Student: The target is a DUF721 domain-containing protein from Rickettsiaceae: MKSIINDVNKIVRKSLNRTHPAMADIMINWGSIVGGKFGKISHPVKITTEYENKKKINTLHIRADNSSVSVELSFQQGIIIERIAIYLGYKAINKIRIIV

The starting minibinder is: DLEELKEIAEAVEEFYRFAYYHLSPEEQEEIRRAYRRFLEAVEDLMNGGTGDVEPVSMFVTYFYDLMDLLSRLRDSISPEARRKHKKAFELIL

A model of the two together, with the target as the first chain:
């Protein structure tokens, strides 16, 4: 029996096939990455790529539901980067940008 | 993809309507908020068309938020009701 969760994940991966390869996994695992509290009041938006000293630097943009959440999330940036690396098995994200 | 989204939303609604009446007033308030956010995200995704990634992110985030909440609240539903509706619980959870 196929679960509805598998159907959702399939739609997500298909919809994001032209984006950064990590994007779908970050979306699907968002609650585990940021914790149950922040998972309800924020969501990932996009990954942008810049080059610094010939190294690819990926920034994850996160939308917070309000300014209070944005401040709280800002103290978690290093942890979020580390948890994403653990979930994906490589350091996909180097920086966090929080928007409201 | 729109037909798949509609089928998903209908399955979630059916389960939500069943689960709701087995919950305390506090749990009902909590799940109602999560369900409404999920529906808004579904509507935005169905109406938003192509090209924008953020509606997909909101849909996924709110879907999993609702699934997590339903999972936490399943113990509030009697073991007899859970066994009687086992297929519905397995389909969603």
């Amino acid at each position: 029996m196929k679960s509805i969760i598998n159907d959702v994940n399939k739609i997500v991966r298909k919809s994001l096939n032209r984006t950064h390869p990590a994007m779908a996994d970050i979306m699907i695992n968002w609650g585990s990455i940021v914790g149950g509290k922040f998972g309800k009041i924020s969501h990932p938006v996009k990954i942008t790529t810049e080059y610094e000293n010939k190294k690819k630097i990926n920034t994850l943009h996160i939308r917070a539901d309000n300014s209070s959440v944005s401040v709280e999330l800002s103290f978690q940036q290093g942890i979020i980067i580390e948890r994403i690396a653990i979930y994906l098995g490589y350091k996909a994200i180097n920086k966090i940008r929080i928007i409201v | 993809d729109l037909e798949e989204l509609k089928e998903i939303a209908e399955a979630v609604e059916e389960f939500y309507r069943f689960a709701y009446y087995h919950l305390s007033p506090e749990e009902q308030e909590e799940i109602r908020r999560a369900y409404r956010r999920f529906l808004e995200a579904v509507e935005d995704l169905m109406n938003g068309g192509t090209g924008d990634v953020e509606p997909v992110s909101m849909f996924v985030t709110y879907f999993y938020d609702l699934m997590d909440l339903l999972s936490r609240l399943r113990d509030s539903i009697s073991p007899e009701a859970r066994r009687k509706h086992k297929k519905a619980f397995e389909l969603i959870l």

Tutor: Every structure and outcome here is computed, not measured.

Student: Evaluate V53L+T61M: better binder, worse binder, or equivalent?

Tutor: A better binder, as predicted, so it becomes the incumbent. Both sites are on the binder's helix 3. The longer L53 trades the target's L16 for H20 and M23, while M61 rests on target H43, as threonine does. Extra nonpolar reach may help, but neither mutation can take sole credit.

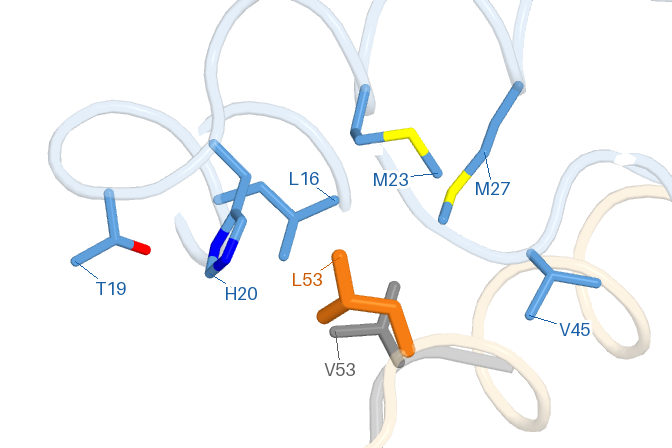
V53L near target L16, H20 and M23, with the old side chain gray, the new one orange and target residues blue. Here and below, any dashes link polar atoms that lie close in one sampled model; the description keeps to bonds found in a majority of the models.

Student: Is binding impaired by D65F?

Tutor: Yes, severely, in the prediction. On helix 3, D65 only grazes the target's K40. Phenylalanine lies against that lysine but removes a complementary charge, which may be the cost. Binder L53 also slips from H20 and M23 back to L16.

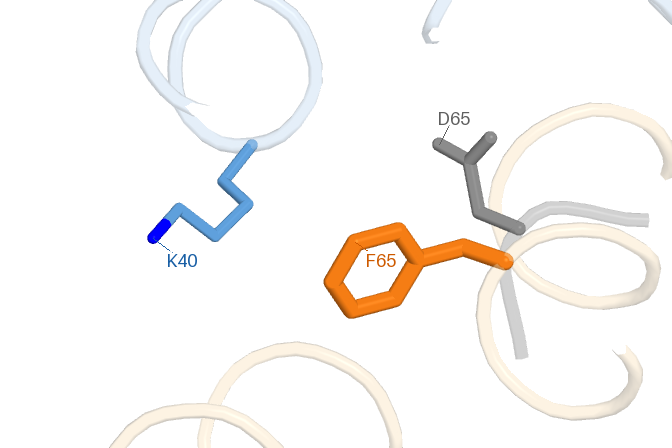
D65F beside target K40, with the old binder laid onto the new pose.

Student: Can I order E4Q+S57E without worrying about losing binding?

Tutor: No, predicted binding drops sharply, and no reliable complex emerges. In the incumbent, E4 on helix 1 forms a salt bridge with target K14, while S57 on helix 3 nestles against target M27 and hydrogen-bonds to P44's backbone. Losing the first charge or crowding in the second could be responsible.

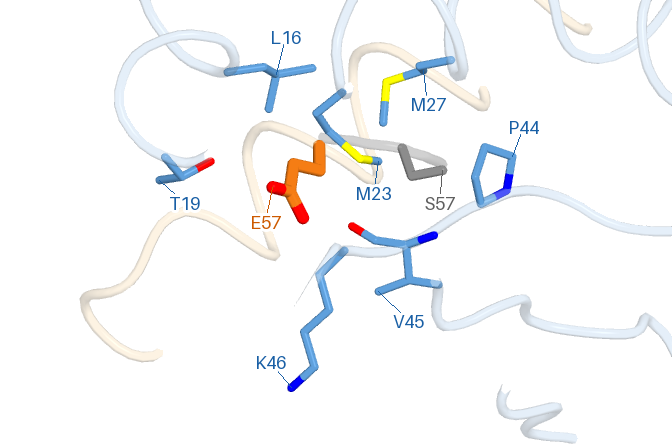
S57E among target M27, P44 and V45.

Student: Hypothetically, would S57L make this binder worse at binding the target or better?

Tutor: Much worse, by prediction. Leucine touches the target's M27 and V45 but cannot make serine's hydrogen bond to P44, and binder E54 loses H43 and V45. The site seems to need something small and polar.

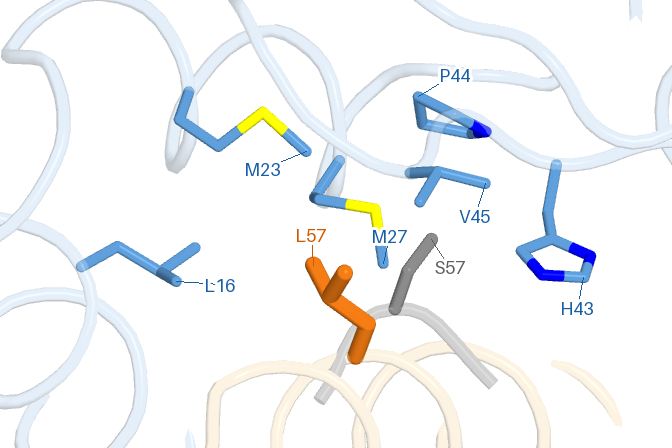
S57L near target M27, H43, P44 and V45.

Student: Evaluate D1M: better, worse, or equivalent?

Tutor: Equivalent in the model, so the incumbent stays. The binder's first residue has no stable partner as aspartate, and methionine merely brushes target I11 and S15.

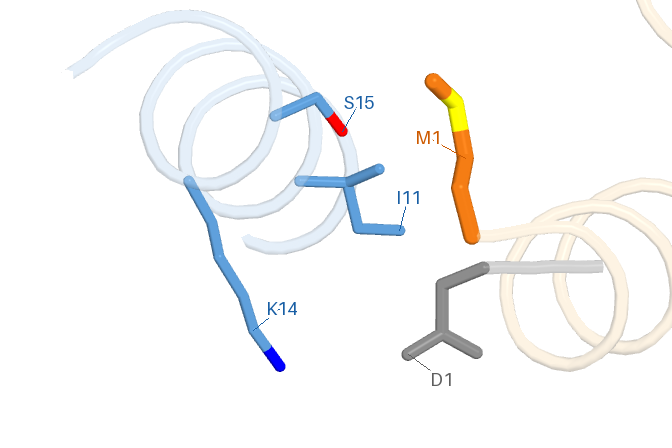
D1M near target I11, K14 and S15.

Student: Is binding impaired by V12I+E54W+F63M?

Tutor: Yes, heavily, by prediction, with no dependable pose. The binder's V12, on helix 1, is marginal to the interface. On helix 3, however, E54 hydrogen-bonds to target H43 and pairs with R63, while F63 covers target I4, I5 and V8. Tryptophan removes the charge and methionine the ring, and either might be costly.

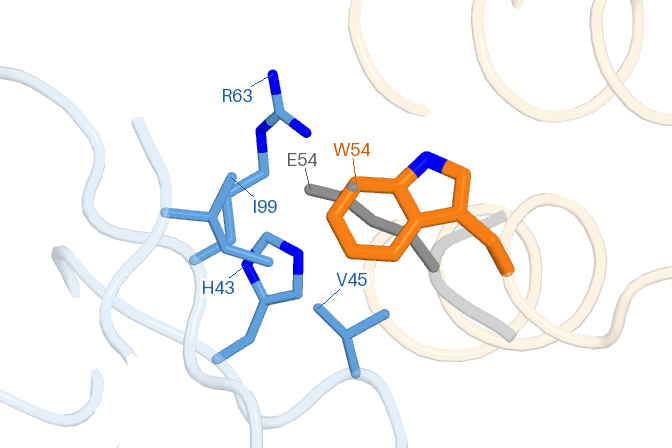
E54W near target H43, V45 and R63.

Student: Can I order L91R without worrying about losing binding?

Tutor: Yes, binding is expected to improve, and this becomes the incumbent. On helix 5, leucine only skims the start of the target chain. Arginine forms a salt bridge with target D7, hydrogen-bonds to K2's backbone, and lies along I4, with which it shares a backbone hydrogen bond. A long stem with a positive tip seems to suit this mixed surface, although binder M61 loses H43.

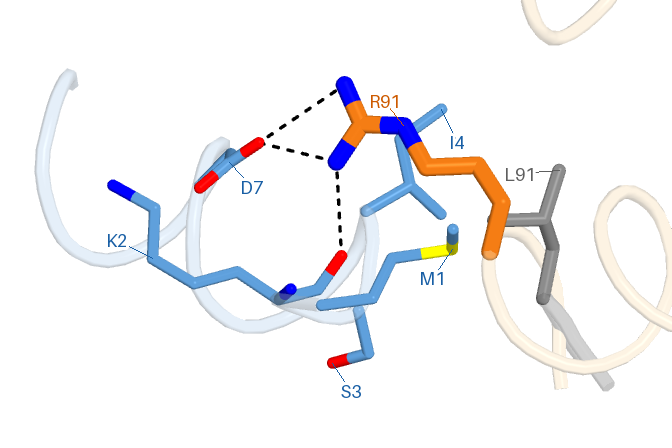
L91R beside target K2, I4 and D7.

Student: Hypothetically, would I8V+Y64H+I92V make this binder worse or better?

Tutor: Neither, in the prediction, so they are not kept. On helix 1, valine holds target I4 and V8 but loses I11. On helix 3, histidine exchanges tyrosine's contact with target I5 and hydrogen bond to N9 for I28. On helix 5, V92 hardly reaches target I4. Gains elsewhere, including binder L5 on target I11, may compensate.

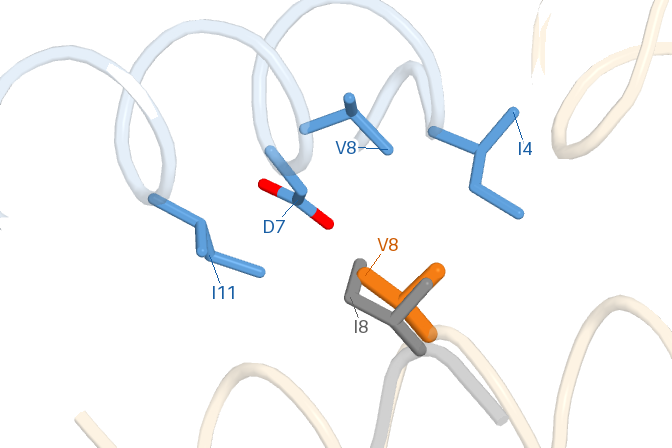
I8V near target I4, V8 and I11.

Student: Evaluate F59M+D68A+E90W: better, worse, or equivalent?

Tutor: A far worse predicted binder, with no trustworthy placement. The mutations remove a helix 3 ring from target V8, delete a negative charge near target K40, and add bulk on helix 5 near target M1. Their effects cannot be separated.

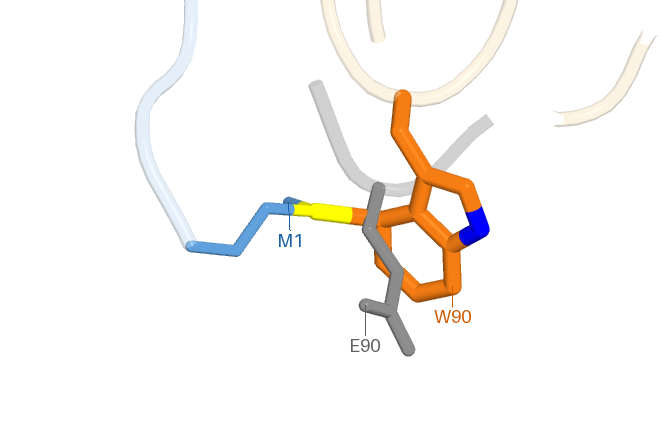
E90W beside target M1.

Student: Is binding impaired by S57E+V60A+K87E?

Tutor: Yes, greatly, in the model, and the pose is uncertain. Glutamate again replaces the small S57, and alanine shortens V60, which sits against target V12 and M27. Binder K87 has no regular partner. Since leucine alone also fares badly at 57, crowding there is plausible.

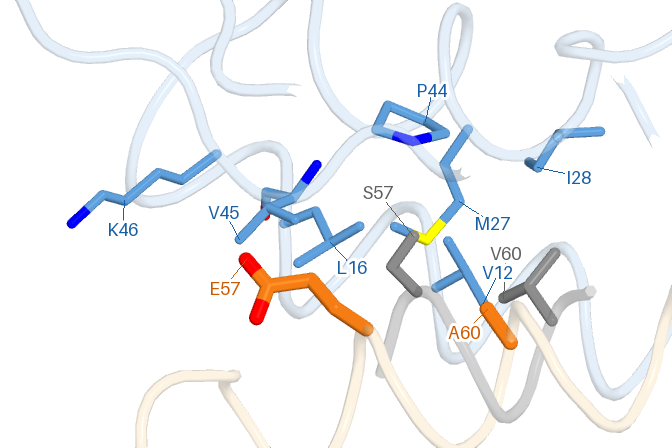
S57E and V60A near target V12, M27 and P44.

Student: Can I order D1S+V56P+Y64W without worrying about losing binding?

Tutor: No, predicted binding falls steeply, with no convincing complex. Binder D1 is peripheral, but proline could distort helix 3 where V56 meets target M27. Tryptophan also replaces the tyrosine that hydrogen-bonds to target N9, so the cause remains open.

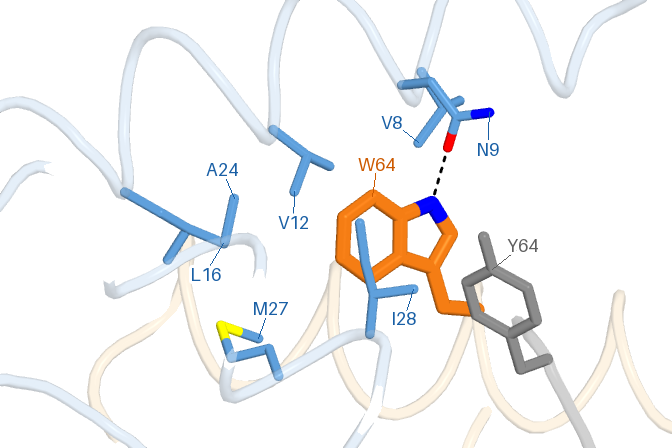
Y64W near target V8, N9 and I28.

Student: Hypothetically, would F63W make this binder worse or better?

Tutor: Far worse, as modelled. Tryptophan keeps the target's I4 and V8 but loses I5, and binder E54 lets go of target H43. The larger ring probably fits this nonpolar patch poorly and unsettles the rest of the helix.

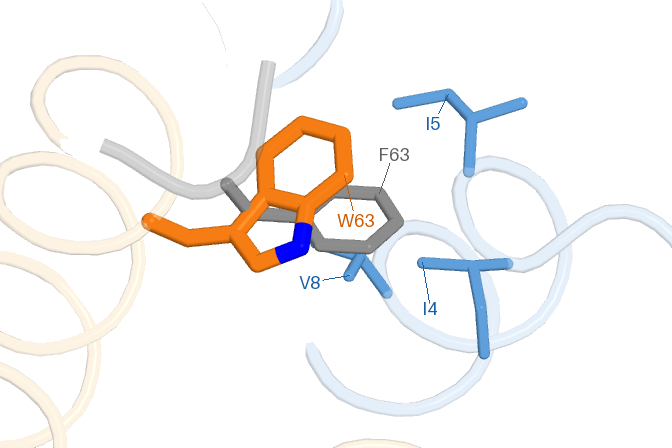
F63W against target I4, I5 and V8.

Student: Evaluate E54D: better, worse, or equivalent?

Tutor: A much worse binder by prediction, with no reliable pose. Aspartate keeps the charge but is one carbon shorter, so it may be less suited to engaging target H43, V45 and R63 together.

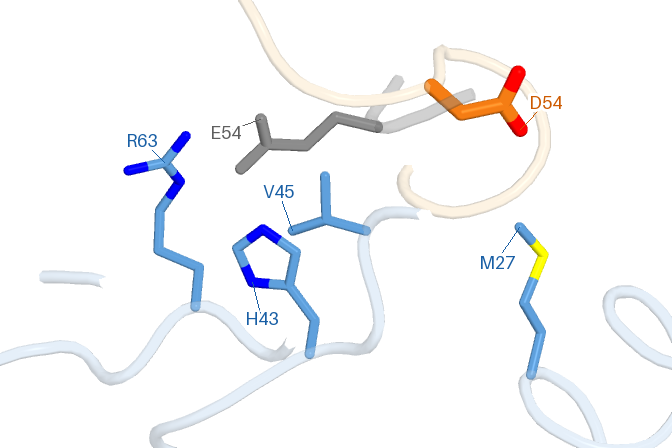
E54D near target H43, V45 and R63, with the variant laid onto the earlier design's pose.

Student: Is binding impaired by M58R?

Tutor: No, predicted binding is preserved, though the incumbent stays. Both long side chains lie against target H43 from helix 3, suggesting that the stem matters more than the tip.

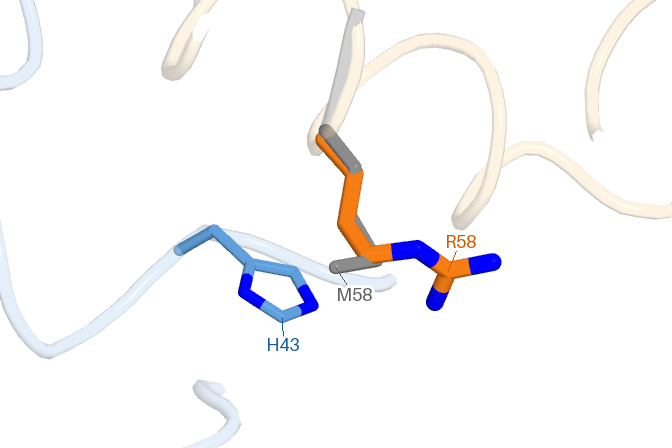
M58R beside target H43.

Student: Can I order E90A without worrying about losing binding?

Tutor: Yes, binding is expected to hold steady, leaving the incumbent unchanged. Glutamate only brushes target M1 and S3, so alanine has little to lose.

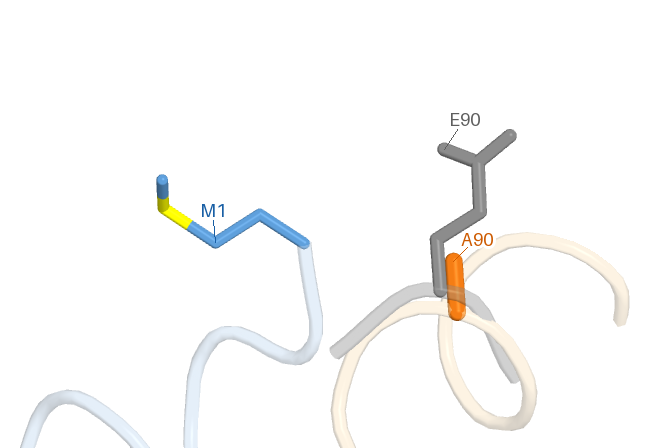
E90A near target M1.

Student: Hypothetically, would A11V make this binder worse or better?

Tutor: Neither, by prediction, so it is not carried forward. Valine on helix 1 settles against target I4, which alanine scarcely reaches. Other binder residues already cover I4, perhaps leaving little to gain.

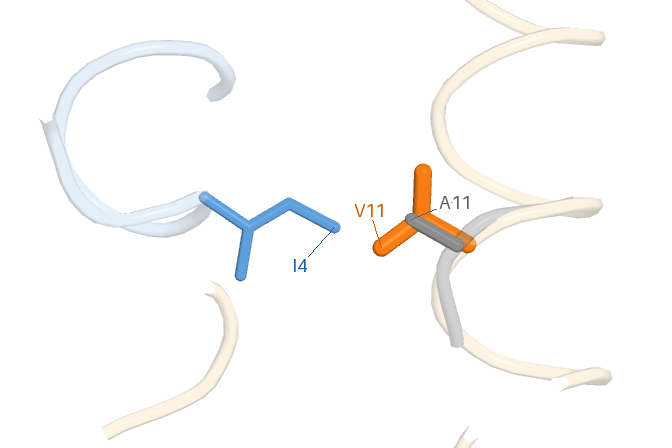
A11V beside target I4.

Student: Evaluate F63Y+K87L: better, worse, or equivalent?

Tutor: A far worse predicted binder, in a shifted pose. Position 87 has no lasting target contact either way. Tyrosine, like tryptophan, loses target I5, and binder E54 again loses H43. That resemblance suggests the patch has trouble accommodating even an added hydroxyl.

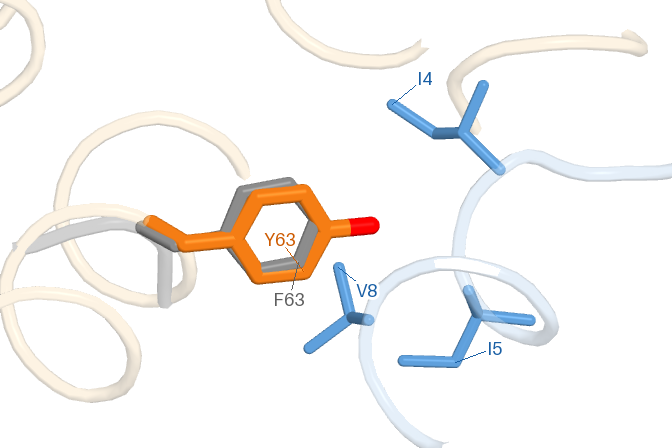
F63Y near target I4, I5 and V8, with the old binder laid onto the new pose.

Student: Is binding impaired by T50L+V56L+F59W?

Tutor: Not at all; predicted binding is enhanced, making this the incumbent. L56 keeps target M27 and adds L16, while W59 lies on target V8, as phenylalanine does. L50, in a loop, goes from no steady contact to grazing target S15. Fuller coverage of the nonpolar surface may explain the gain, though binder V60 loses target V12 and no mutation is isolated.

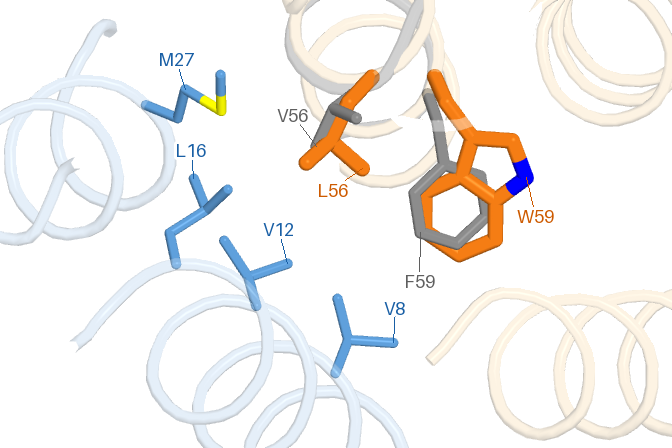
V56L and F59W near target V8, V12, L16 and M27.

Student: Can I order Y21P+E54D+M58R without worrying about losing binding?

Tutor: No, binding is expected to drop greatly. Here D54 retains the hydrogen bond to target H43 and the salt bridge with R63, and R58 still rests on H43, so the contacts explain little. Proline could disrupt helix 1 away from the interface, and E54D also fares badly alone.

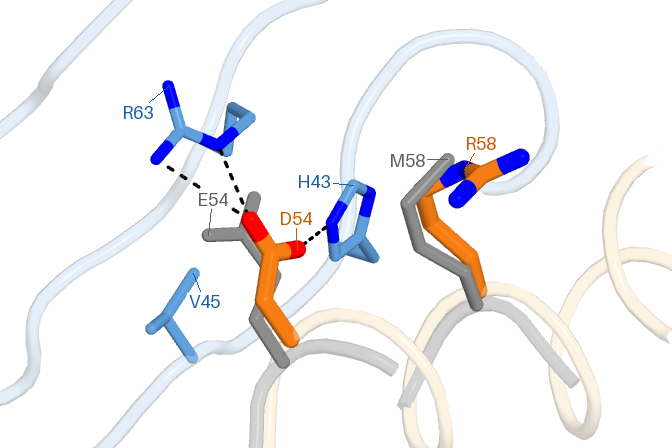
E54D and M58R near target H43, V45 and R63.

Student: Which design is best overall?

Tutor: The incumbent carrying T50L+V53L+V56L+F59W+T61M+L91R, predicted to bind far better than the start, with a confidently modelled interface: DLEELKEIAEAVEEFYRFAYYHLSPEEQEEIRRAYRRFLEAVEDLMNGGLGDLEPLSMWVMYFYDLMDLLSRLRDSISPEARRKHKKAFERIL

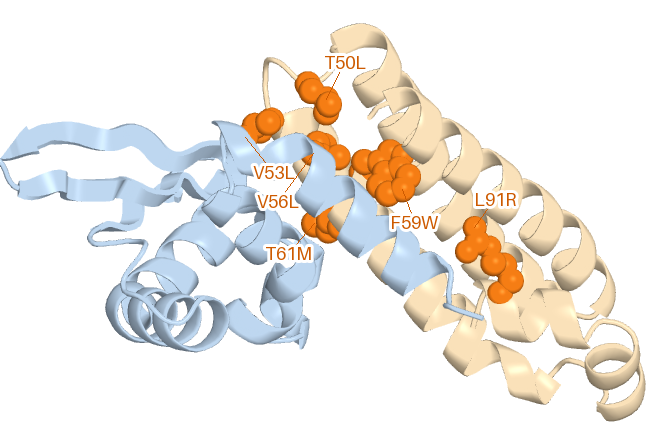
The final complex, with the target pale blue, the binder pale orange and side chains that differ from the start as orange spheres.

Student: What does this target want from a binder?

Tutor: The predictions favor nonpolar side chains along binder helix 3: leucines at 53 and 56 over the target's L16, H20, M23 and M27, an aromatic ring at 59 on V8, and phenylalanine at 63 across I4, I5 and V8. The support for 53, 56 and 59 comes from combined mutations. From helix 1, binder I8 helps cover the same target helix.

They also favor well-placed polar groups: a small serine at 57 for the backbone of target P44, glutamate at 54 for H43 and R63, aspartate at 65 near K40, and arginine at 91 for D7. Binder positions 1, 11, 58 and 90 tolerate the mutations tried singly there.

The predictions argue against enlarging S57 or F63, shortening E54, or replacing D65 with a bulky nonpolar ring. Prolines within helices also look risky, although they appear only alongside other mutations.